The target is Ppx from Mycobacteriales.

Target sequence: MRITERALPSDPPTAAEVAAAREFASERLAPAFAAVPLERTRTWVGVAGTMTTIAAVAKNLSRYDPDEVDRSRVSLARLREVCEELIAMPRAERAKLGPMHPGRVDVIGGGALVTLVLADELERRAGIDELVVSEHDILDGIALSVHAH

Starting minibinder: HSRRLRRTLRRLRRFAERYAGDDDEDDVLFVYEEDGDMNINPINMRRILNLIDADDLDALLEYLKEPAEDGPESLRRFVEEFEEALEESRRQ

Backbone model:
Amino acid sequence: MRITERALPSDPPTAAEVAAAREFASERLAPAFAAVPLERTRTWVGVAGTMTTIAAVAKNLSRYDPDEVDRSRVSLARLREVCEELIAMPRAERAKLGPMHPGRVDVIGGGALVTLVLADELERRAGIDELVVSEHDILDGIALSVHAH
Amino acid sequence: HSRRLRRTLRRLRRFAERYAGDDDEDDVLFVYEEDGDMNINPINMRRILNLIDADDLDALLEYLKEPAEDGPESLRRFVEEFEEALEESRRQ
Repeated sequence: MRITERALPSDPPTAAEVAAAREFASERLAPAFAAVPLERTRTWVGVAGTMTTIAAVAKNLSRYDPDEVDRSRVSLARLREVCEELIAMPRAERAKLGPMHPGRVDVIGGGALVTLVLADELERRAGIDELVVSEHDILDGIALSVHAH
Repeated sequence: HSRRLRRTLRRLRRFAERYAGDDDEDDVLFVYEEDGDMNINPINMRRILNLIDADDLDALLEYLKEPAEDGPESLRRFVEEFEEALEESRRQ
């Protein structure tokens, strides 16, 4: 079951639901955070998924444009602002965001929660102050080029 | 090394140089999150570059396999292609 479906049942979610969801996400992700030496991190790269959409929203893009999103950097302050807005937003308002793919409308809240929890952990453990996003097209482009030969 | 293997290593070097920090201890943390699934992959790009420079391709392949197991599809496909290219080169 998706974090969004279990933790954010109302539309828009209530403040109580958001607080509980953030705590739930933190508890669920703790084993993954414990398994990885996050203190060594000097660059946080979000690859595809919800983090690239979050970055497009953070840049105020009118539509999802991979060329504008790839290699973009989002400060933690801006990242938190956008994630909190996406979490609190009714579904209908999420759907109106220009970069929002219809298939992500119902999952972006959970992705934003995960992003906030990770941002807090990386800032605390490694002093990270921004998210870099990558269209995984770069690695896909490498793979596609190899397959074409 | 075969033409295929040299091409693969050149592309990996270029990717690693894009993200490499100044410090040998630096990790780049690649995070993929979608629909409640999260993959966290710390990768030391400087170590990749050092392994390429040393021509220690078995160690390089071994290093990349762990993050590929739970990493993005593109990384898994790259590791598979790298392994095939290495095997091909050794048969020639």

All structures and effects on binding described here were predicted by a model, not measured.

The first step made two changes in the binder's first strand, Val31→Leu/Tyr32→Trp. Val31 had formed backbone hydrogen bonds with the target's Val45 and Val47 and packed against its Met51 and Leu118, while Tyr32 touched its Ala48. The predicted effect was strongly negative, and the model could not place the binder with confidence. Enlarging two neighbours together may have crowded the paired strands.

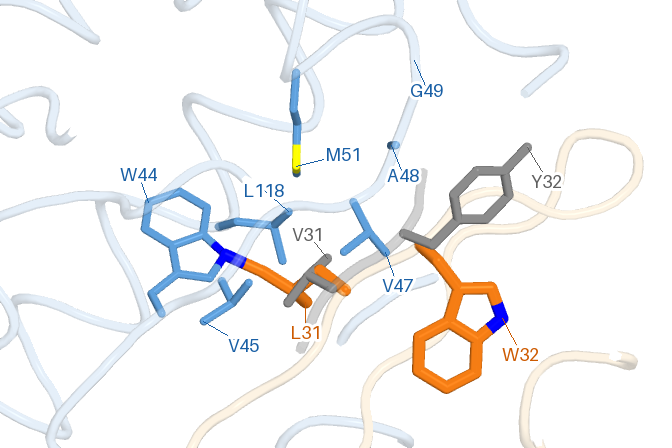
Val31→Leu/Tyr32→Trp near the target's Ala48, Met51 and Leu118, with old side chains gray, new ones orange and target residues blue. In every panel, a dashed line is a polar contact in that particular model; some don't hold up in repeat predictions, and the text doesn't count them.

The second step paired Val31→Leu/Arg77→Val, the arginine sitting in the binder's fourth helix without a steady target contact. By the model, this design was less likely to bind. Leu31 kept valine's contacts and added the target's Trp44, and Val77 reached its Ile142. However, the pose shifted and binder Glu33 lost its backbone bond to target Thr50, so the extra packing may have cost some strand pairing.

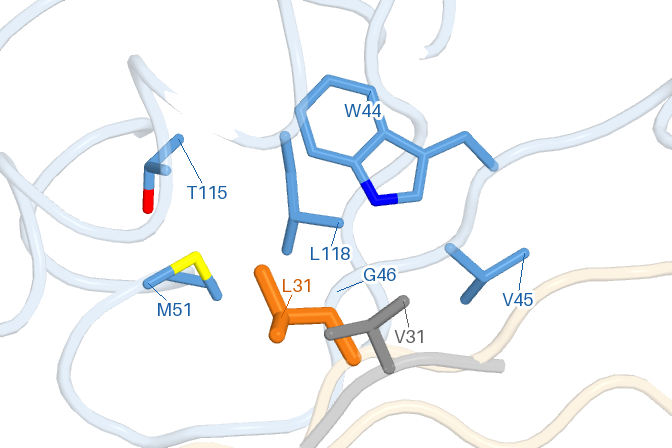
Val31→Leu among the target's Trp44, Met51 and Leu118.

Next came Val31→Phe/Ser74→Gln. Ser74, also in the fourth helix, had only grazed the target's Leu139. The predicted effect was roughly neutral, and the starting design remained the running best. Phe31 retained the strand bonds and extended its packing to the target's Val114, while Gln74 hydrogen-bonded to its Asp137. The site evidently had room for a ring, but binder Tyr32 and Glu33 lost contacts, perhaps cancelling the gains.

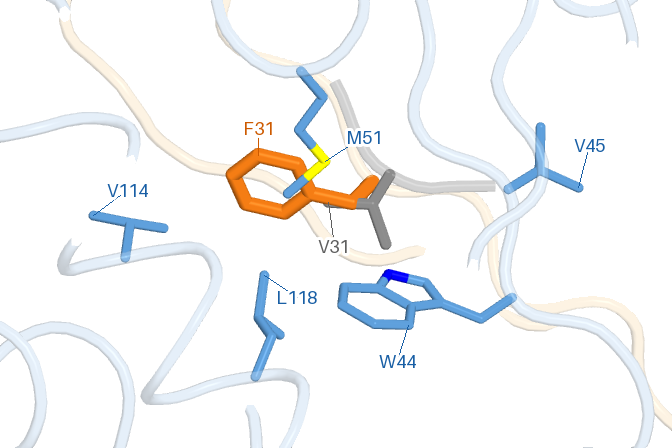
Val31→Phe beside the target's Met51, Val114 and Leu118.

In Glu25→Leu/Glu33→Asp, the binder's loop residue Glu25 had brushed the target's Arg40, while Glu33 had hydrogen-bonded to its Thr50 and packed on its Val114. The model judged binding less likely. Leu25 remained marginal. Asp33 still bonded to Thr50, but without the backbone pairing or the Val114 contact, and binder Glu34 lost a salt bridge to target Arg104. The shorter acid may have pulled this end of the strand out of position.

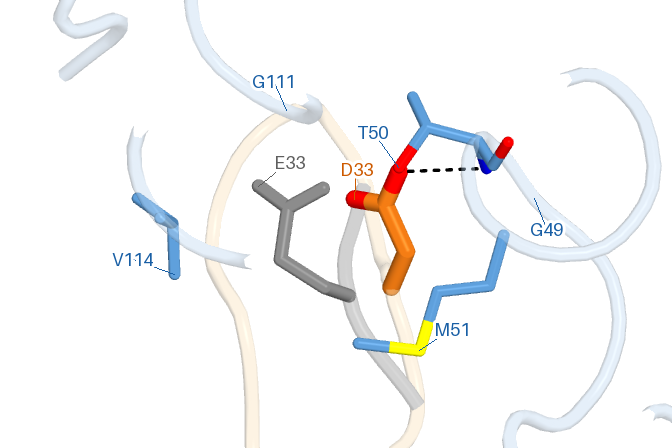
Glu33→Asp near the target's Gly49, Thr50 and Val114.

The fifth step was Asp27→Leu/Ser74→Ala. Asp27, at the start of the binder's first strand, had rested against the target's Arg40 and made backbone bonds to Arg40 and Arg42; Ser74 lay near its Leu139. The predicted effect was positive, making this the running best. Leu27 preserved those contacts and added the target's Pro37, while Ala74 and binder Leu75 packed on Leu139. Both changes plausibly supplied nonpolar surface where the target could use it: proline's ring and the hydrocarbon stem of arginine are both good partners for leucine.

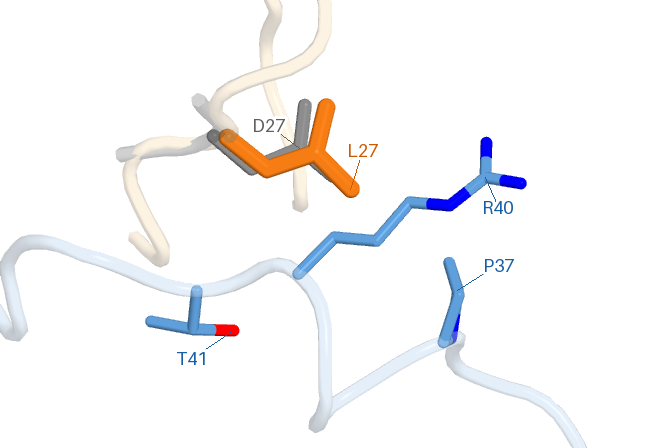
Asp27→Leu beside the target's Pro37 and Arg40.

On that design, Thr8→Gln/Val31→Gln changed a first-helix residue with no steady target contact and the valine lying against the target's Met51 and Leu118. The result was much less likely to bind, by the model. Gln8 made no lasting contact. In a shifted pose, Gln31 touched the target's Val47 and Ala48 but lacked valine's backbone bonds and packing. The lost strand pairing probably explained much of the drop.

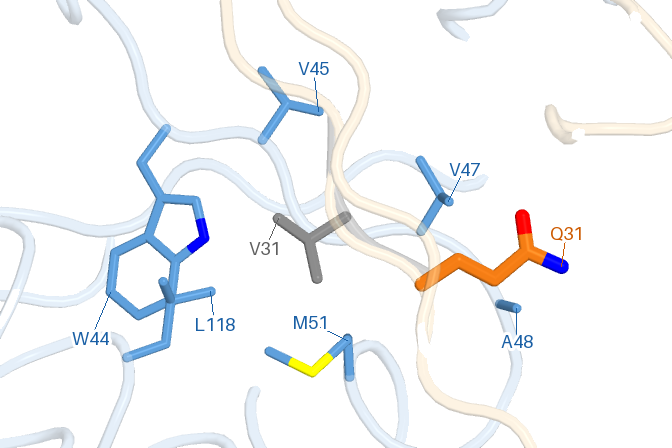
Val31→Gln with the target's Val47, Ala48, Met51 and Leu118.

The seventh step combined Asp26→Tyr/Leu29→Met/Arg77→Phe. Asp26, in a binder loop, had formed a salt bridge with the target's Arg42. Leu29 had made strand bonds to its Thr43 and Val45 and packed on its Leu38 and Leu122, and Arg77 had touched its Val146. A strongly negative effect was predicted, with no reliable placement of the binder. Removing a charge pair while altering a hydrophobic anchor could have been costly, though no single change could be blamed.

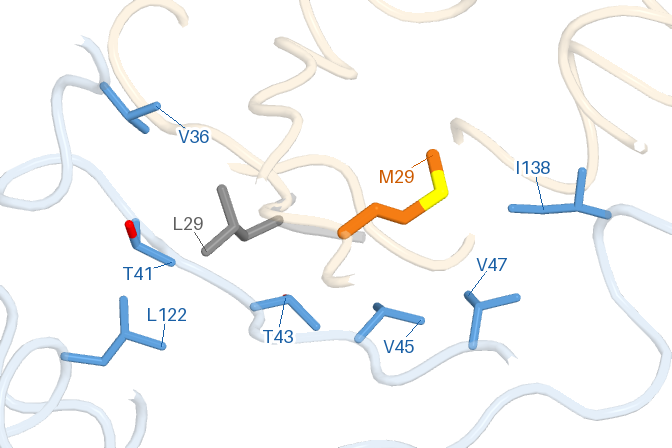
Leu29→Met near the target's Thr43, Val45 and Leu122.

His1→Arg/Val31→Gln followed, changing the binder's first residue, which had no steady target contact, and again the valine packed on the target's Met51 and Leu118. Binding was predicted to be far less likely. Arg1 found no partner, the pose moved, and Gln31 touched only the target's Val47. As in the sixth step, its amide had no hydrogen bond to the target, and the strand pairing at this position was gone.

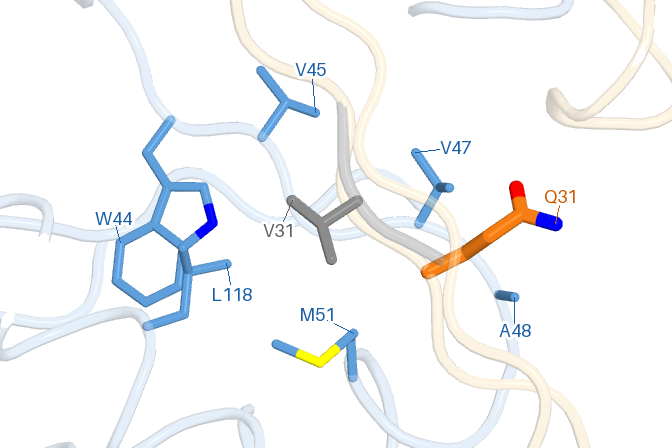
Val31→Gln near the target's Val45, Val47 and Met51.

The ninth step was Val31→Gln/Asn41→Gln/Tyr63→Phe. Alongside that same valine, it changed residues in the binder's second strand and third helix, neither in steady contact with the target. The model found this design more likely to bind, and it became the running best. Here Gln31 kept both the backbone pairing and the packing, and also hydrogen-bonded to the target's Trp44 and Thr115. Gln41 and Phe63 stayed off the interface. Glutamine thus seemed to suit this largely nonpolar site only when its amide found partners and the strand stayed paired. The contacts did not explain why that happened with these companion changes and not the earlier ones.

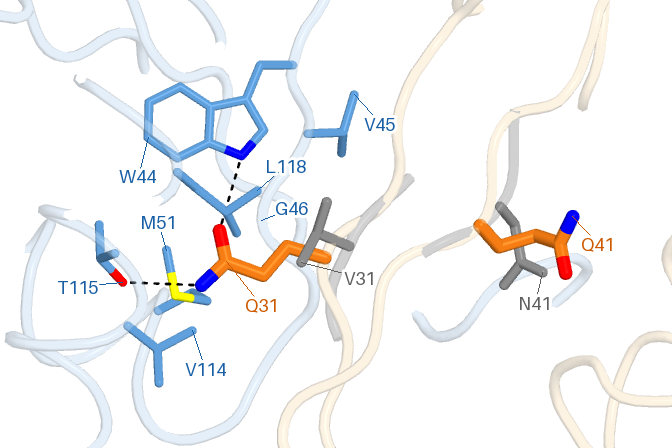
Val31→Gln/Asn41→Gln, with the target's Trp44, Met51, Thr115 and Leu118.

Phe30→Tyr/Ala74→Ile came next. The binder's Phe30 had covered the target's Val45, Val47 and Ile138, while Ala74 now only skimmed its Asp137 and Ile138. The predicted effect was negative. Tyr30 kept the packing and added a hydrogen bond to the backbone of Ile138, and Ile74 touched the target's Asp137 and Ala143. Binder Gly36 lost a backbone bond to target Met1, but the contacts gave no clear explanation.

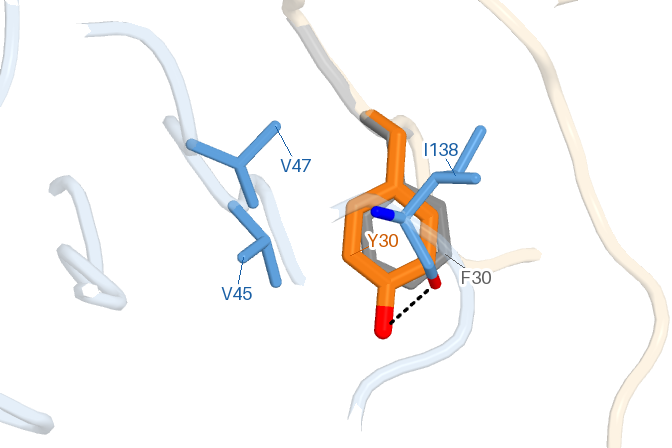
Phe30→Tyr against the target's Val45, Val47 and Ile138.

In Ile43→Phe/Pro67→Leu, neither old residue, one in the binder's second strand and one in its third helix, had steadily touched the target. The design was more likely to bind, by the model, and took over as the running best. Phe43 reached the target's Ile138, Leu67 stayed off the interface, and binder Asp23 and Asp26 gained salt bridges to target Arg40. The larger ring probably extended the hydrophobic cover over Ile138, although an indirect benefit from Leu67 was also possible.

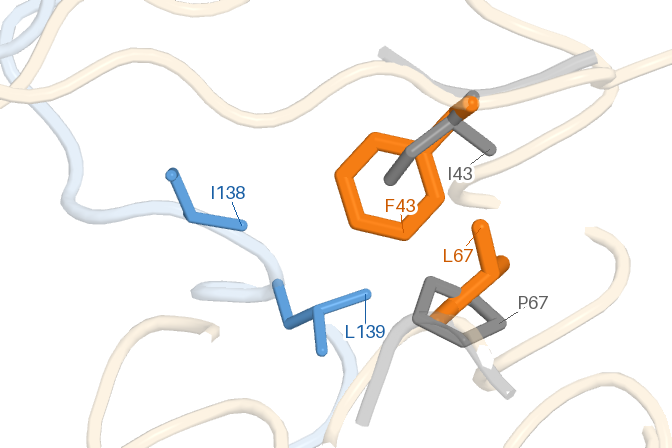
Ile43→Phe/Pro67→Leu, with the target's Ile138 and Leu139.

The twelfth step, Leu12→Asp/Phe43→Ser, changed a first-helix leucine without steady target contacts and the ring resting on the target's Ile138. Its predicted effect was sharply negative, and no dependable complex emerged. Serine was probably too small and polar to replace the ring, and a charge at position 12 may have disturbed the binder's own fold.

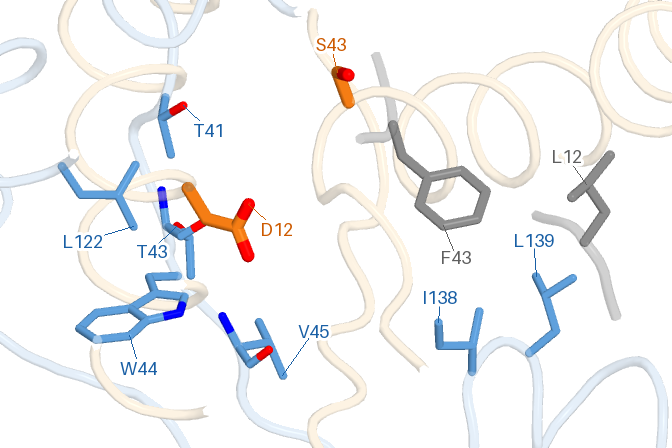
Leu12→Asp/Phe43→Ser laid onto the earlier design's pose, with the target's Ile138 and Leu139.

In Pro42→Ala/Phe43→Ile/Asn50→Asp, the binder's Pro42 had packed on the target's Val36 and Phe43 on its Ile138, while Asn50, in the second helix, had no steady contact. The model rated the variant less likely to bind. Ala42 still touched Val36 and Asp50 remained off the interface, but Ile43 hardly reached Ile138, and both salt bridges to target Arg40 disappeared. This again suggested that position 43 benefited from phenylalanine's reach.

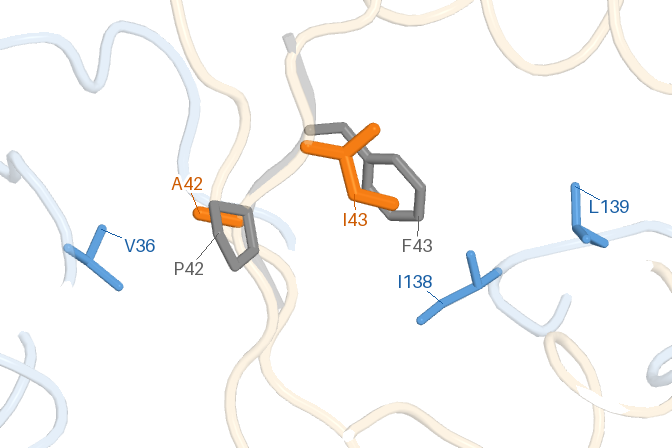
Pro42→Ala/Phe43→Ile near the target's Val36 and Ile138.

Phe30→Leu/Pro42→Gly altered the binder's ring spanning the target's Val45, Val47 and Ile138, and the proline on its Val36. The effect on predicted binding was negative. Leu30 held the two valines but missed Ile138, and Gly42 made no steady contact. Both changes removed nonpolar packing, and glycine may also have loosened the second strand.

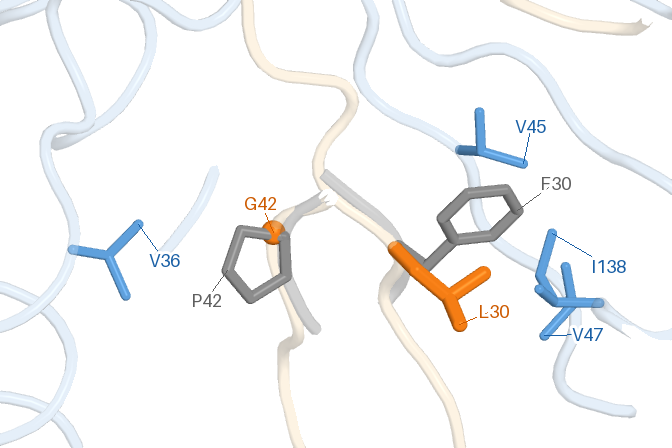
Phe30→Leu/Pro42→Gly with the target's Val36, Val45, Val47 and Ile138.

The fifteenth step was Leu29→Gly/Leu75→Phe. The binder's Leu29 had nestled against the target's Leu38 and Leu122, and Leu75 against its Leu139. By the model, binding became much less likely. Gly29 kept the backbone bonds but none of the packing, Phe75 made only glancing contact with the target's Ile138 and Leu139, and the salt bridges to its Arg40 were lost. Strand pairing apparently could not compensate for the missing hydrophobic contacts.

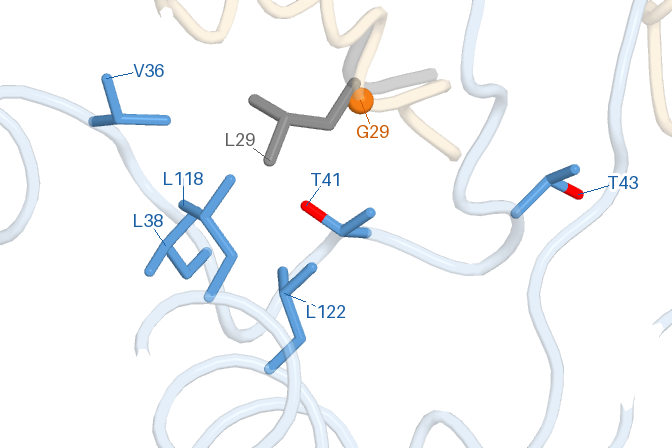
Leu29→Gly near the target's Leu38, Leu118 and Leu122.

The overall best design came from the eleventh step and carried Asp27→Leu/Val31→Gln/Asn41→Gln/Ile43→Phe/Tyr63→Phe/Pro67→Leu/Ser74→Ala. The model was confident in its interface and found it far more likely to bind than the starting design.

Final sequence: HSRRLRRTLRRLRRFAERYAGDDDEDLVLFQYEEDGDMNIQPFNMRRILNLIDADDLDALLEFLKELAEDGPEALRRFVEEFEEALEESRRQ

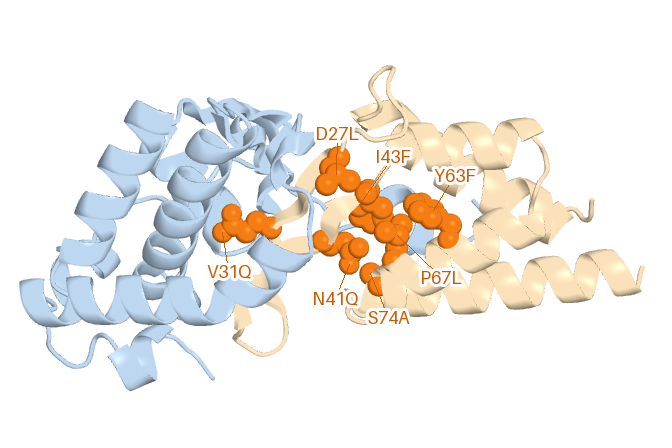
The whole final complex, with the target pale blue, the binder pale orange and side chains that differ from the start as orange spheres.

For this target, the predictions favored a binder strand paired along the target's Arg40 to Val47, with well-fitted side chains on both faces. On one face, that meant Leu27 against target Pro37, Leu29 against Leu38 and Leu122, and a residue at 31 that packed on Met51 and Leu118. Glutamine served there when it could also bond to Trp44 and Thr115. On the other face, the predictions favored the binder's Phe30 and Phe43 over target Ile138, with Leu75 on Leu139 and a small residue at 74. Around the edges, the best design had Pro42 on target Val36, Glu33 bonded to Thr50, and Asp23 and Asp26 facing the target's arginines.

The model disfavored designs that shrank the hydrophobic residues at binder positions 29, 30, 42 or 43, enlarged 31 and 32 together, or broke the strand pairing. Since changes always came in groups, these preferences remained inferences.